# Worked Problems: A Nanobody Against the Phosphocarrier Protein NPr

The target is phosphocarrier protein NPr from Planctomyces sp. SH-PL14, and the binder is a nanobody. Residues are numbered sequentially along each chain.

Target sequence: MSETMTLNRTVTVVNENGLHMIPCSLMVRLIKDFQGDVRLSNGQHEADCKSMFDLLQLAAAPGTTLSLTVTGEQAEIMAEQISRFFENGFKLES

Starting binder sequence: QVQLVESGGGLVQAGGSLRLSCVVSGSVPSLYVMGWYRQAPGKQRELVAAIDNVDTTYYVDSVKGRFTISKDNAKKTVYLQMNSLKPEDTADYFCNLEQEGYGVSTVWGQGTQVTVSS

Here is the predicted structure of the unmutated complex.
């Protein structure tokens, strides 16, 4: 039986325009093939990161800190990729 | 300068179909998301469907299985095929483009009215 890990991290919105439509679509693309669960929370609402509409509803402004929860096989690699995505201001690395 | 022009709205009976078109003029950078929003009288404008620059599509749950967003890059046109229409789909439908080039910018069309009679 494969072991499922759950990782929790804090991520911060650093780009000037916040979590607008383009970063939300890029987030969905980043995680679309991950077989586990990815959640972001602002403390009041929790978003399924495979849902662009959930992500948009977080309304995360610049400077907002969010709780990231990643559950699944290879969750550590996925959490690291997502953390770097936030750190880079929602720009995918080339 | 990017401009968006919607067409295809009209009056249709419940259960019917319409196809909305949004023609894009001007130069569009390679990173973008286009969407269809709708606004019923007295309600907030809501995102209904979106399509990005690599053809990934997104739908609000209430239209899944009934609406299809697509694009034709050669015609610079985004479509919303609306099937199995219901009276609650009645709204002004707006095409939207969010793009990232020299900063982030958002462009809206002027809208096209869809009315679904029972």
């Amino acid at each position: 039986m494969s072991e499922t890990m759950t990782l929790n991290r804090t991520v911060t919105v650093v780009n000037e325009n916040g979590l607008h439509m383009i970063p939300c679509s890029l987030m969905v693309r980043l995680i679309k093939d991950f077989q586990g669960d990815v959640r972001l929370s602002n403390g009041q609402h929790e978003a399924d990161c495979k849902s662009m509409f959930d992500l948009l509803q977080l309304a995360a402004a610049p400077g907002t800190t969010l709780s990231l929860t990643v559950t699944g096989e290879q969750a550590e690699i996925m959490a690291e990729q997502i953390s770097r995505f936030f750190e880079n201001g929602f720009k995918l690395e080339s | 300068q990017v401009q968006l022009v919607e067409s295809g709205g009209g009056l249709v009976q419940a259960g019917g179909s319409l196809r909305l078109s949004c023609v894009v003029s001007g130069s569009v950078p390679s990173l973008y998301v286009m969407g269809w929003y709708r606004q019923a009288p007295g309600k907030q404008r809501e995102l209904v469907a979106a399509i990005d620059n690599v053809d990934t599509t997104y739908y609000v749950d209430s239209v899944k299985g009934r609406f299809t967003i697509s694009k034709d890059n050669a015609k610079k046109t985004v479509y919303l095929q609306m099937n199995s229409l219901k009276p609650e789909d009645t709204a002004d439908y707006f095409c939207n483009l969010e793009q990232e080039g020299y900063g982030v910018s958002t462009v809206w069309g002027q809208g096209t009215q869809v009315t679904v009679s029972s």

Every structure and every binding outcome below is computed, not measured, so whether any of these designs really binds is unknown.

## CDR2 beside target R29 and S25

What binding outcome is expected of a mutant carrying T56I and Y59M, both in the binder's CDR2, relative to the starting design?

Prediction: likely improved, by a clear margin, so this mutant becomes the best design so far. In the starting design, binder T56 only grazes target R29, and binder Y59 has a similarly light contact with target F53. After the changes, I56 lies firmly against R29, while M59 touches F53 as lightly as the tyrosine did. A plausible reason is that isoleucine offers more nonpolar surface to the long side chain of R29. The two changes arrive together, however, so neither can be given the credit alone.

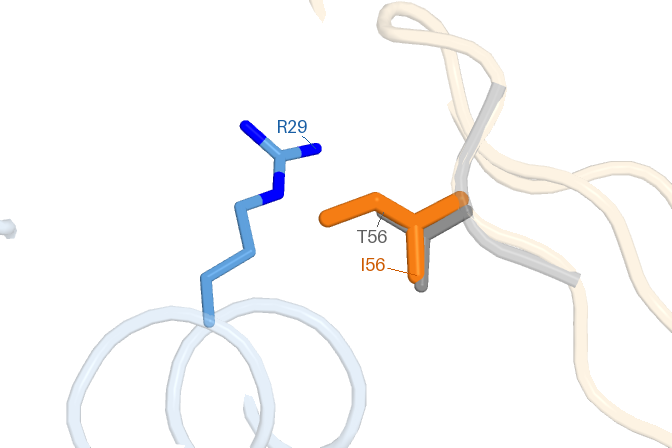
Close-up of T56I near target R29, with the old side chain gray, the new one orange and the target's residue blue. These views use one predicted model apiece and draw its polar contacts as dashes; a bond that most other predictions lack is treated as absent in the text.

Would you expect N53Y together with Y58M, again in CDR2, to help this binder engage the target?

Prediction: no, the pair should hinder engagement severely, and the best design so far stays as it was. Before the changes, binder N53 hydrogen bonds to target R29. Binder Y58 hydrogen bonds to the backbone of target S25 and rests against S25, V28 and M52. For the mutant, the model finds no placement it can trust, so there are no new contacts to compare. The pair puts two established contact points at risk at once, but nothing here shows which change does the damage.

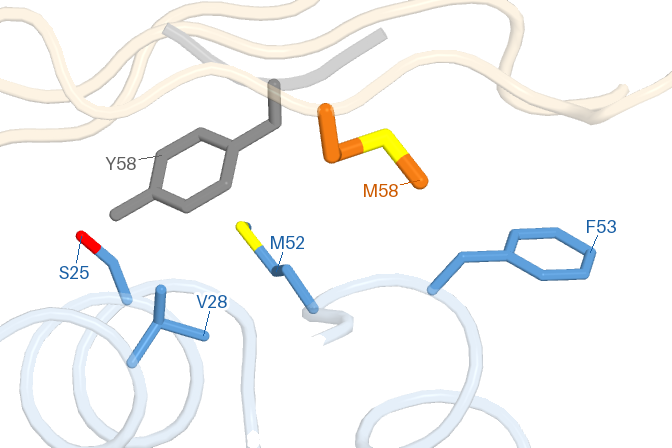
Close-up of Y58M, with target residues S25, V28, M52 and F53.

Is predicted binding preserved, improved or reduced following V54R and Y58T in CDR2?

Prediction: reduced, and the mutant is set aside. Binder V54 sits against target R29 in the best design so far. R54 still touches R29, but now brings a second positive charge close to it. At position 58, tyrosine's contacts with S25, V28 and M52 give way to a threonine that reaches only M52 and F53. Binder D52 gains a hydrogen bond to target S25, which does not make up the difference. Like charges repel, so V54R is a reasonable suspect, though the smaller side chain at 58 may contribute as well.

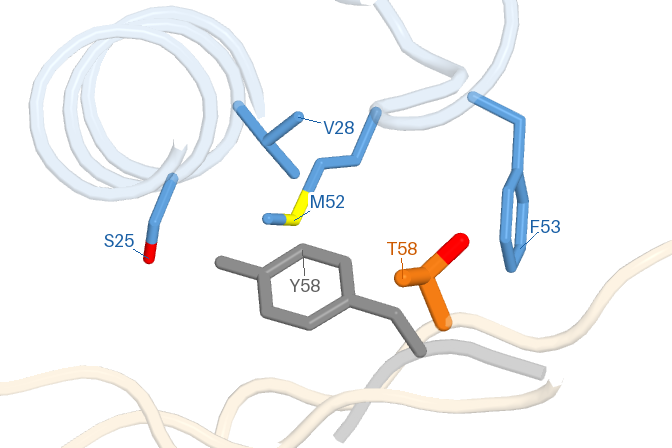
Close-up of Y58T, with target residues S25, V28, M52 and F53.

## CDR1 beside target I22, with CDR2 alongside

Does combining L31H in CDR1 with M59D in CDR2 impair predicted binding to the target?

Prediction: yes, binding is impaired, and the best design so far is kept. Binder L31 is nestled against target I22 and L26. H31 keeps only a light touch on I22. At position 59, methionine's slight contact with target F53 disappears, and D59 has no lasting contact of its own. Elsewhere, binder L47 lets go of F53 and binder V54 lets go of R29. Replacing nonpolar side chains with polar or charged ones probably suits this greasy surface poorly, but the two changes cannot be separated.

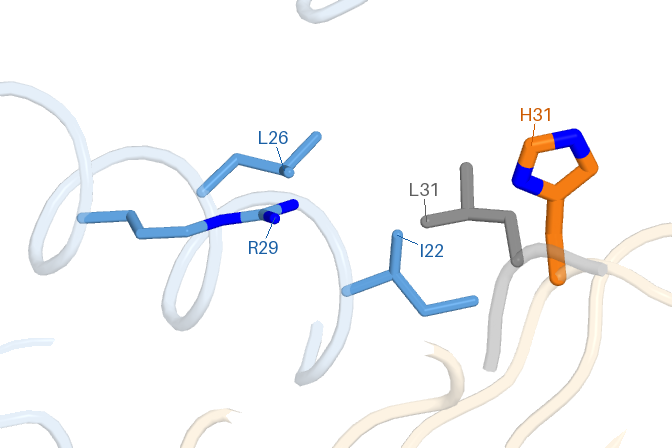
Close-up of L31H, with target residues I22, L26 and R29.

What binding outcome is expected of D52F plus Y58H, both in CDR2, relative to the best design so far?

Prediction: likely impaired, and by a large amount, so nothing is carried forward. Binder D52 forms a salt bridge with target R29, and binder Y58 holds S25, V28 and M52. The mutant has no reliable modelled pose, which leaves the fate of these contacts open. One thing is certain from the chemistry: phenylalanine carries no charge, so it cannot replace the salt bridge. Whether the histidine adds to the loss or softens it cannot be read from this pair.

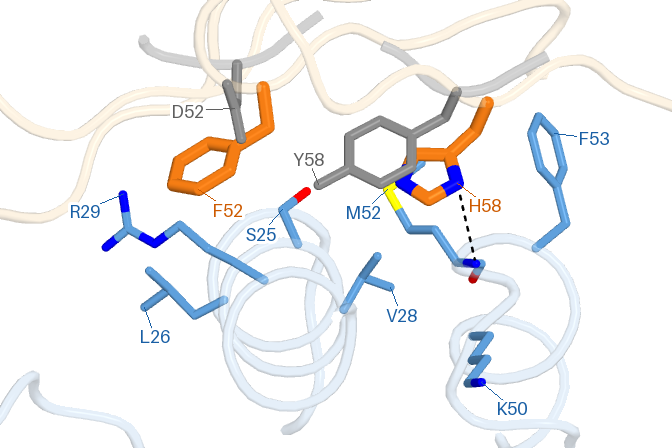
Close-up of Y58H and D52F, with target residues S25, L26, V28, R29, K50, M52 and F53.

Would you expect Y32N in CDR1 and N53S in CDR2 to help this binder engage the target?

Prediction: no, together they should hinder engagement, and the best design so far is unchanged. Binder Y32 has only a marginal contact with target I22, and N32 has much the same. The visible difference is at position 53, where asparagine's hydrogen bond to target R29 is replaced by a slight contact from serine. Serine is shorter, which may explain the lost bond. On contacts alone, N53S looks the likelier cause, but this mutant does not test it separately.

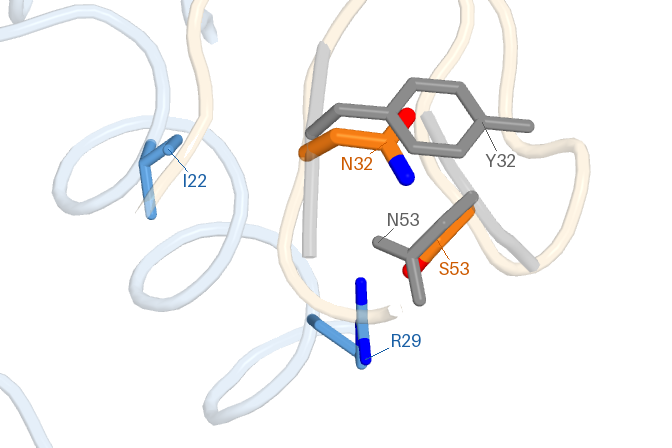
Close-up of N53S and Y32N, with target residues I22 and R29.

Is predicted binding preserved, improved or reduced following Y32N in CDR1 on its own?

Prediction: preserved, at about the same level, so the best design so far stays in place. Binder Y32 is at the edge of the interface, lightly touching target I22, and N32 does the same. With so little contact at stake, it makes sense that the change has little effect. It also sharpens the previous problem: since Y32N alone is close to neutral, the loss seen with the pair probably traces to N53S.

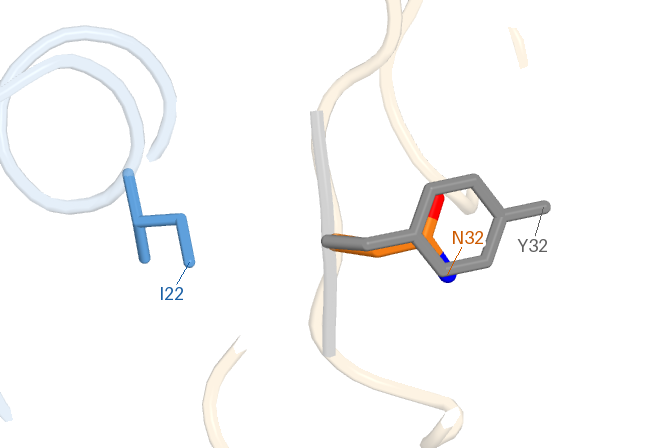
Close-up of Y32N, with target residue I22.

Does D52N in CDR2 impair predicted binding to the target?

Prediction: yes, binding is badly impaired, and the mutant is dropped. Binder D52 forms a salt bridge with target R29. Asparagine is close to aspartate in size but has no charge, so it cannot form that bridge. The model no longer places the binder with confidence, and the new contacts cannot be described. Because this is a single change between side chains of similar size, the inference is that the negative charge matters here.

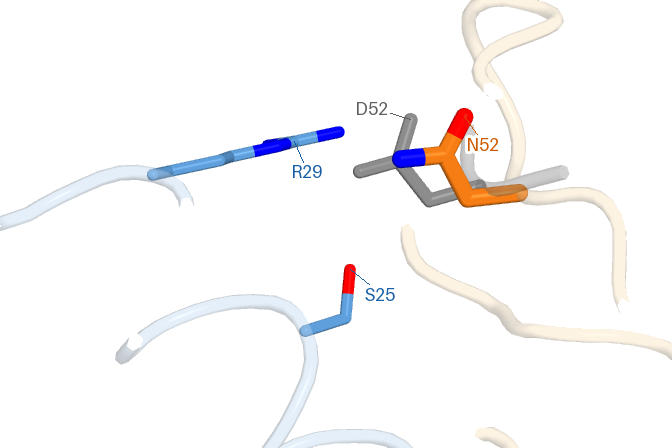
Close-up of D52N, with target residues S25 and R29.

## Positions 58 and 31 against the helices

What binding outcome is expected of Y58F in CDR2 relative to the best design so far?

Prediction: likely comparable, so the best design so far is retained. Binder Y58 hydrogen bonds to the backbone of target S25 and rests on S25, V28 and M52. F58 lacks the hydroxyl group and loses the hydrogen bond, along with its contact with S25, but its ring stays against V28 and M52. The inference is that the ring's nonpolar contact does most of the work here, and that tyrosine's hydrogen bond adds little.

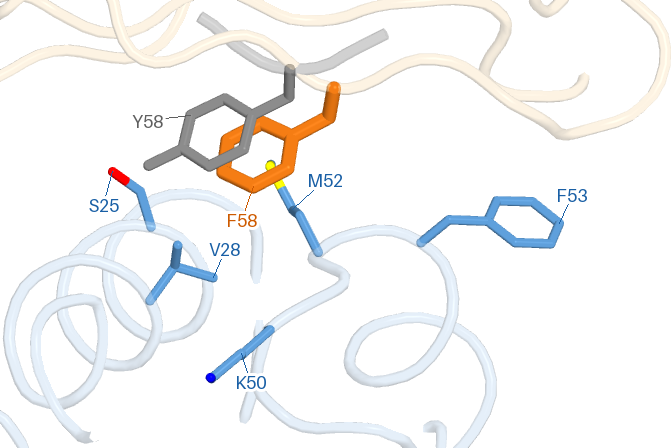
Close-up of Y58F, with target residues S25, V28, K50, M52 and F53.

Would you expect L31F in CDR1 to help this binder engage the target?

Prediction: no, it should hinder engagement strongly, and the best design so far remains. Binder L31 fits against target I22 and L26. Phenylalanine is also nonpolar, so a loss of greasy character cannot be the explanation. Its ring is bulkier, and the space beside these two residues may not admit it. That remains a guess, because the mutant has no dependable pose from which to check the fit.

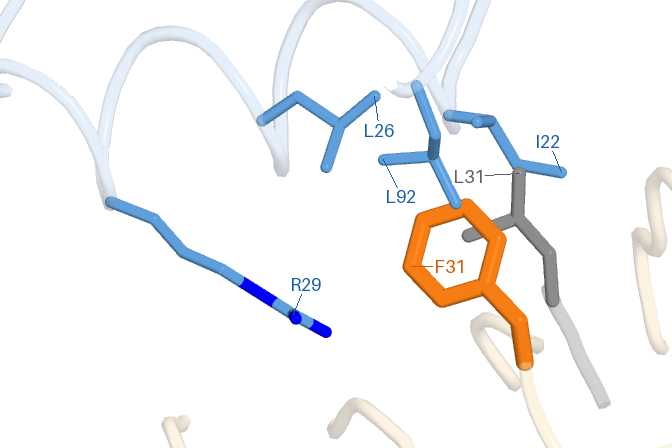
Close-up of L31F, with target residues I22, L26, R29 and L92.

## CDR3 against target H20, M21 and I22

Is predicted binding preserved, improved or reduced following E98D and E100D, both in CDR3?

Prediction: reduced, by a wide margin, and neither change is kept. Binder E98 is heavily engaged: it hydrogen bonds to target H20 and to the backbone of M21 and I22, and lies against all three residues. Binder E100 makes only a faint contact with I22. Aspartate keeps the negative charge but is shorter, so D98 may not reach as many partners. With no trustworthy pose for the mutant, that is an inference. E98 has far more to lose than E100, yet the pair does not isolate it.

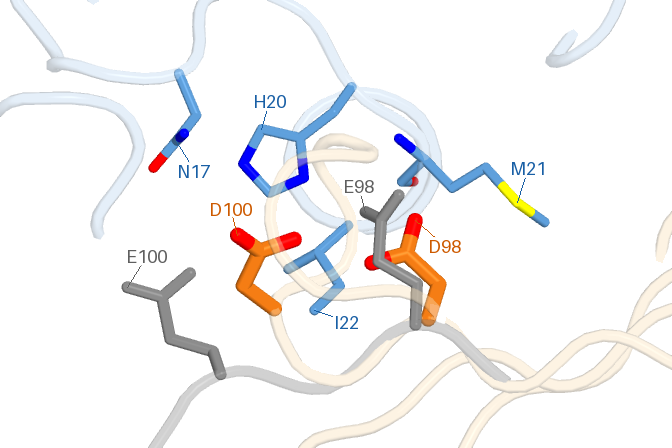
Close-up of E98D and E100D, the variant laid onto the earlier design's pose, with target residues N17, H20, M21 and I22.

## CDR2 and CDR1 around target R29 and S25

Does N53Y in CDR2, taken alone, impair predicted binding to the target?

Prediction: yes, binding is impaired, and the best design so far stands. The contacts do not explain this. Binder N53 hydrogen bonds to target R29; Y53 keeps that bond and also lies against R29. Binder D52 and Y58 each gain a hydrogen bond to target S25. The modelled interface looks richer, yet the expected binding is weaker. The lesson is that a longer contact list does not guarantee a better design.

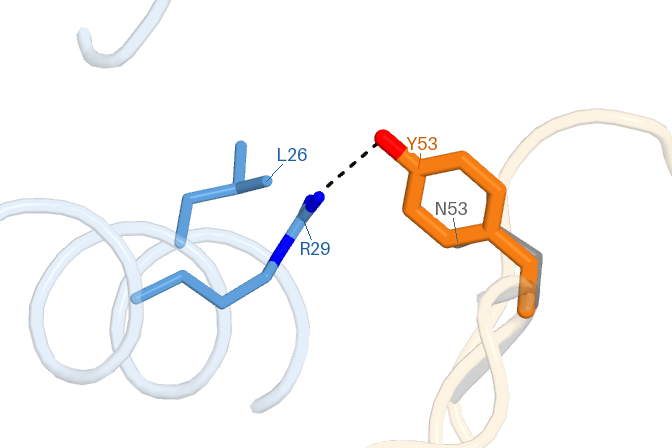
Close-up of N53Y, with target residues L26 and R29.

What binding outcome is expected of Y32G in CDR1 with D52P in CDR2, relative to the best design so far?

Prediction: likely impaired, and severely, so the mutant is not carried forward. Binder Y32 contributes only a light touch on target I22, while binder D52 holds the salt bridge with target R29. Proline has no charge and cannot replace that bridge, which makes D52P the more obvious suspect. Glycine could also disturb CDR1 by making it more flexible. The pose is too uncertain to settle the matter.

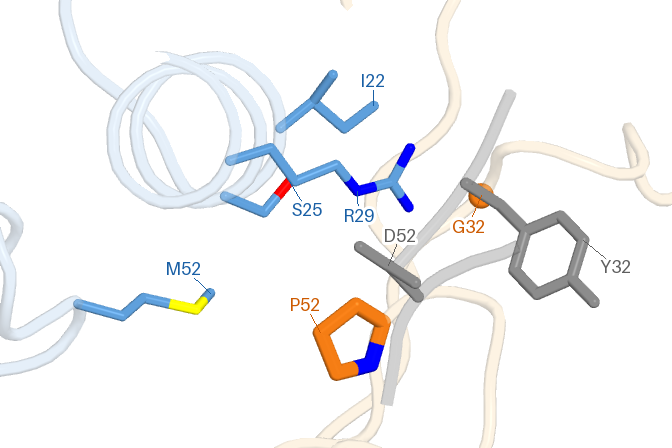
Close-up of D52P and Y32G, with target residues I22, S25, R29 and M52.

Would you expect Y58H in CDR2, alone this time, to help this binder engage the target?

Prediction: yes, it should help greatly, and this mutant becomes the best design so far. Binder Y58 bonds to the backbone of target S25 and rests on S25, V28 and M52. H58 also hydrogen bonds to S25, and it sits against V28, M52 and F53. Binder D52 gains a hydrogen bond to S25 too. A smaller, more polar ring may suit a patch that mixes a serine with nonpolar side chains, though the contacts hardly account for so large a gain. The result also suggests that D52F, not Y58H, spoils the earlier pair.

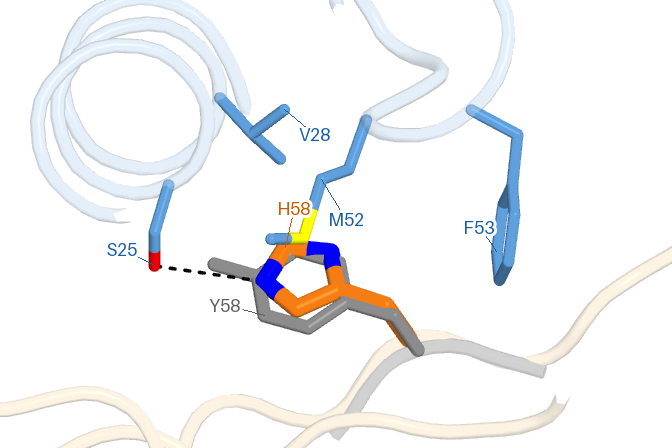
Close-up of Y58H, with target residues S25, V28, M52 and F53.

## The nonpolar core under CDR1 and CDR2

Is predicted binding preserved, improved or reduced following V33I in CDR1 and V54F in CDR2?

Prediction: improved, by a clear margin, and both changes are carried forward. Binder V33 sits on target M21 and I22; I33 covers those and reaches M52. Binder V54 touches only R29, whereas F54 also meets L26 and L92. Binder L47 gains contact with M21, and D52 now rests on S25. There is a price: D52 gives up its salt bridge with R29, and binder A50 leaves M52. Larger nonpolar side chains probably fill this greasy surface better, though the credit belongs to the pair.

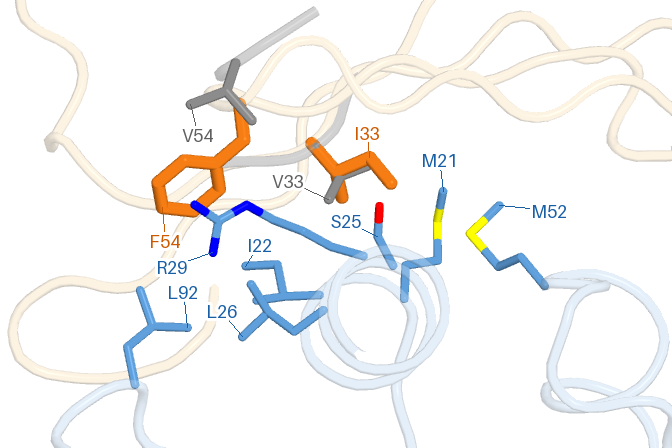
Close-up of V33I and V54F, with target residues M21, I22, S25, L26, R29, M52 and L92.

Does combining I33T in CDR1 with I56E in CDR2 impair predicted binding to the target?

Prediction: yes, binding is greatly impaired, and the best design so far holds. Binder I33 covers target M21, I22 and M52, but T33 reaches only M21. Binder I56 lies along R29 and K32, and E56 forms salt bridges with both. Meanwhile, F54 loses L26, H58 loses its hydrogen bond to S25, and D52 no longer rests on S25; A50 regains M52. The new charge pairs evidently do not offset the rest. Lost nonpolar cover at 33 is a likely contributor, but the changes are not separated.

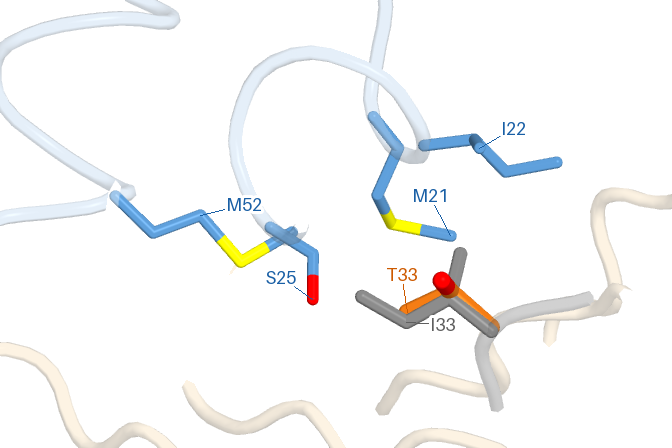
Close-up of I33T, with target residues M21, I22, S25 and M52.

What binding outcome is expected of D52N and F54D, both in CDR2, relative to the best design so far?

Prediction: likely impaired, again by a large amount, so neither change is kept. Binder D52 hydrogen bonds to target S25 and rests on it; N52 keeps the hydrogen bond. Binder F54 spans L26, R29 and L92, whereas D54 forms a salt bridge with R29 and loses both leucines. Binder L47 also parts from M21, and I56 from K32. A small charged side chain cannot cover nonpolar neighbors as a large ring does, which may explain much of the loss, though D52N may share the blame.

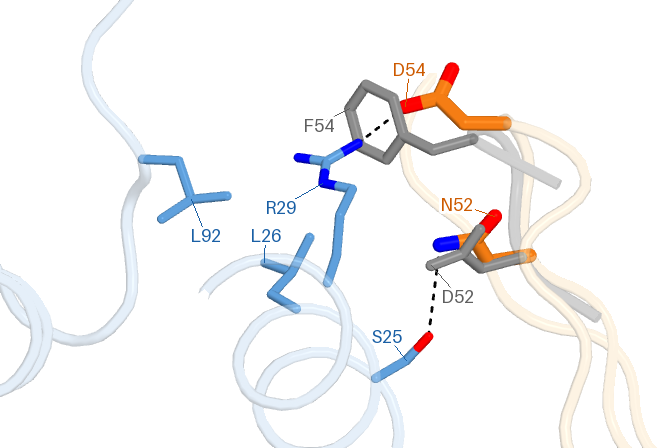
Close-up of F54D and D52N, with target residues S25, L26, R29 and L92.

## The whole interface

The best design overall is the one carrying T56I, Y59M, Y58H, V33I and V54F. It is predicted to bind far better than the starting design, with a confidently modelled interface.

Final binder sequence: QVQLVESGGGLVQAGGSLRLSCVVSGSVPSLYIMGWYRQAPGKQRELVAAIDNFDITHMVDSVKGRFTISKDNAKKTVYLQMNSLKPEDTADYFCNLEQEGYGVSTVWGQGTQVTVSS

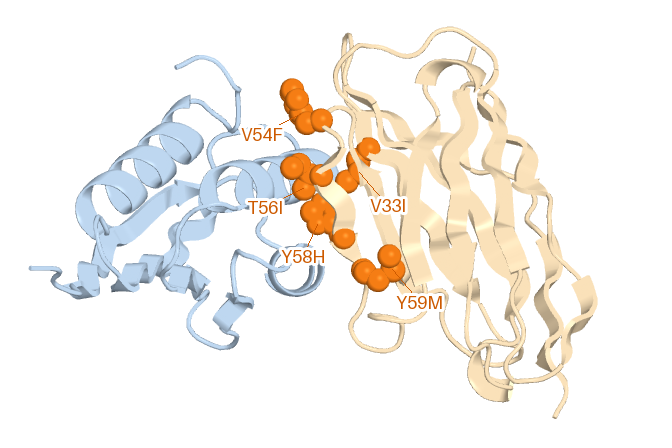
The whole final complex, with the target pale blue, the binder pale orange and the side chains that differ from the start shown as orange spheres.

## What this target wants from a binder

The predictions favor a nonpolar center with a few well-placed polar contacts. Binder positions 31, 33 and 54 face target I22, M21, M52, L26 and L92. Leucine is the best choice tried at 31, where phenylalanine alone fares far worse. Isoleucine at 33 and phenylalanine at 54 do well as a pair, and polar or charged replacements appear only in losing mutants. Isoleucine at 56 also belongs to a winning pair.

At 58, histidine is clearly favored, and tyrosine and phenylalanine are about equal. At 52, keep aspartate: every mutant that changes it fares far worse, including D52N alone, even though its partner shifts from R29 to S25 as the design evolves. Asparagine at 53 is also worth keeping. In CDR3, E98 deserves protection, although its only test is shared with E100D. Position 32 tolerates asparagine.

Avoid placing positive charge near target R29, and do not expect a new salt bridge to repay lost nonpolar cover. Both warnings rest on paired changes, so they are leanings, not rules.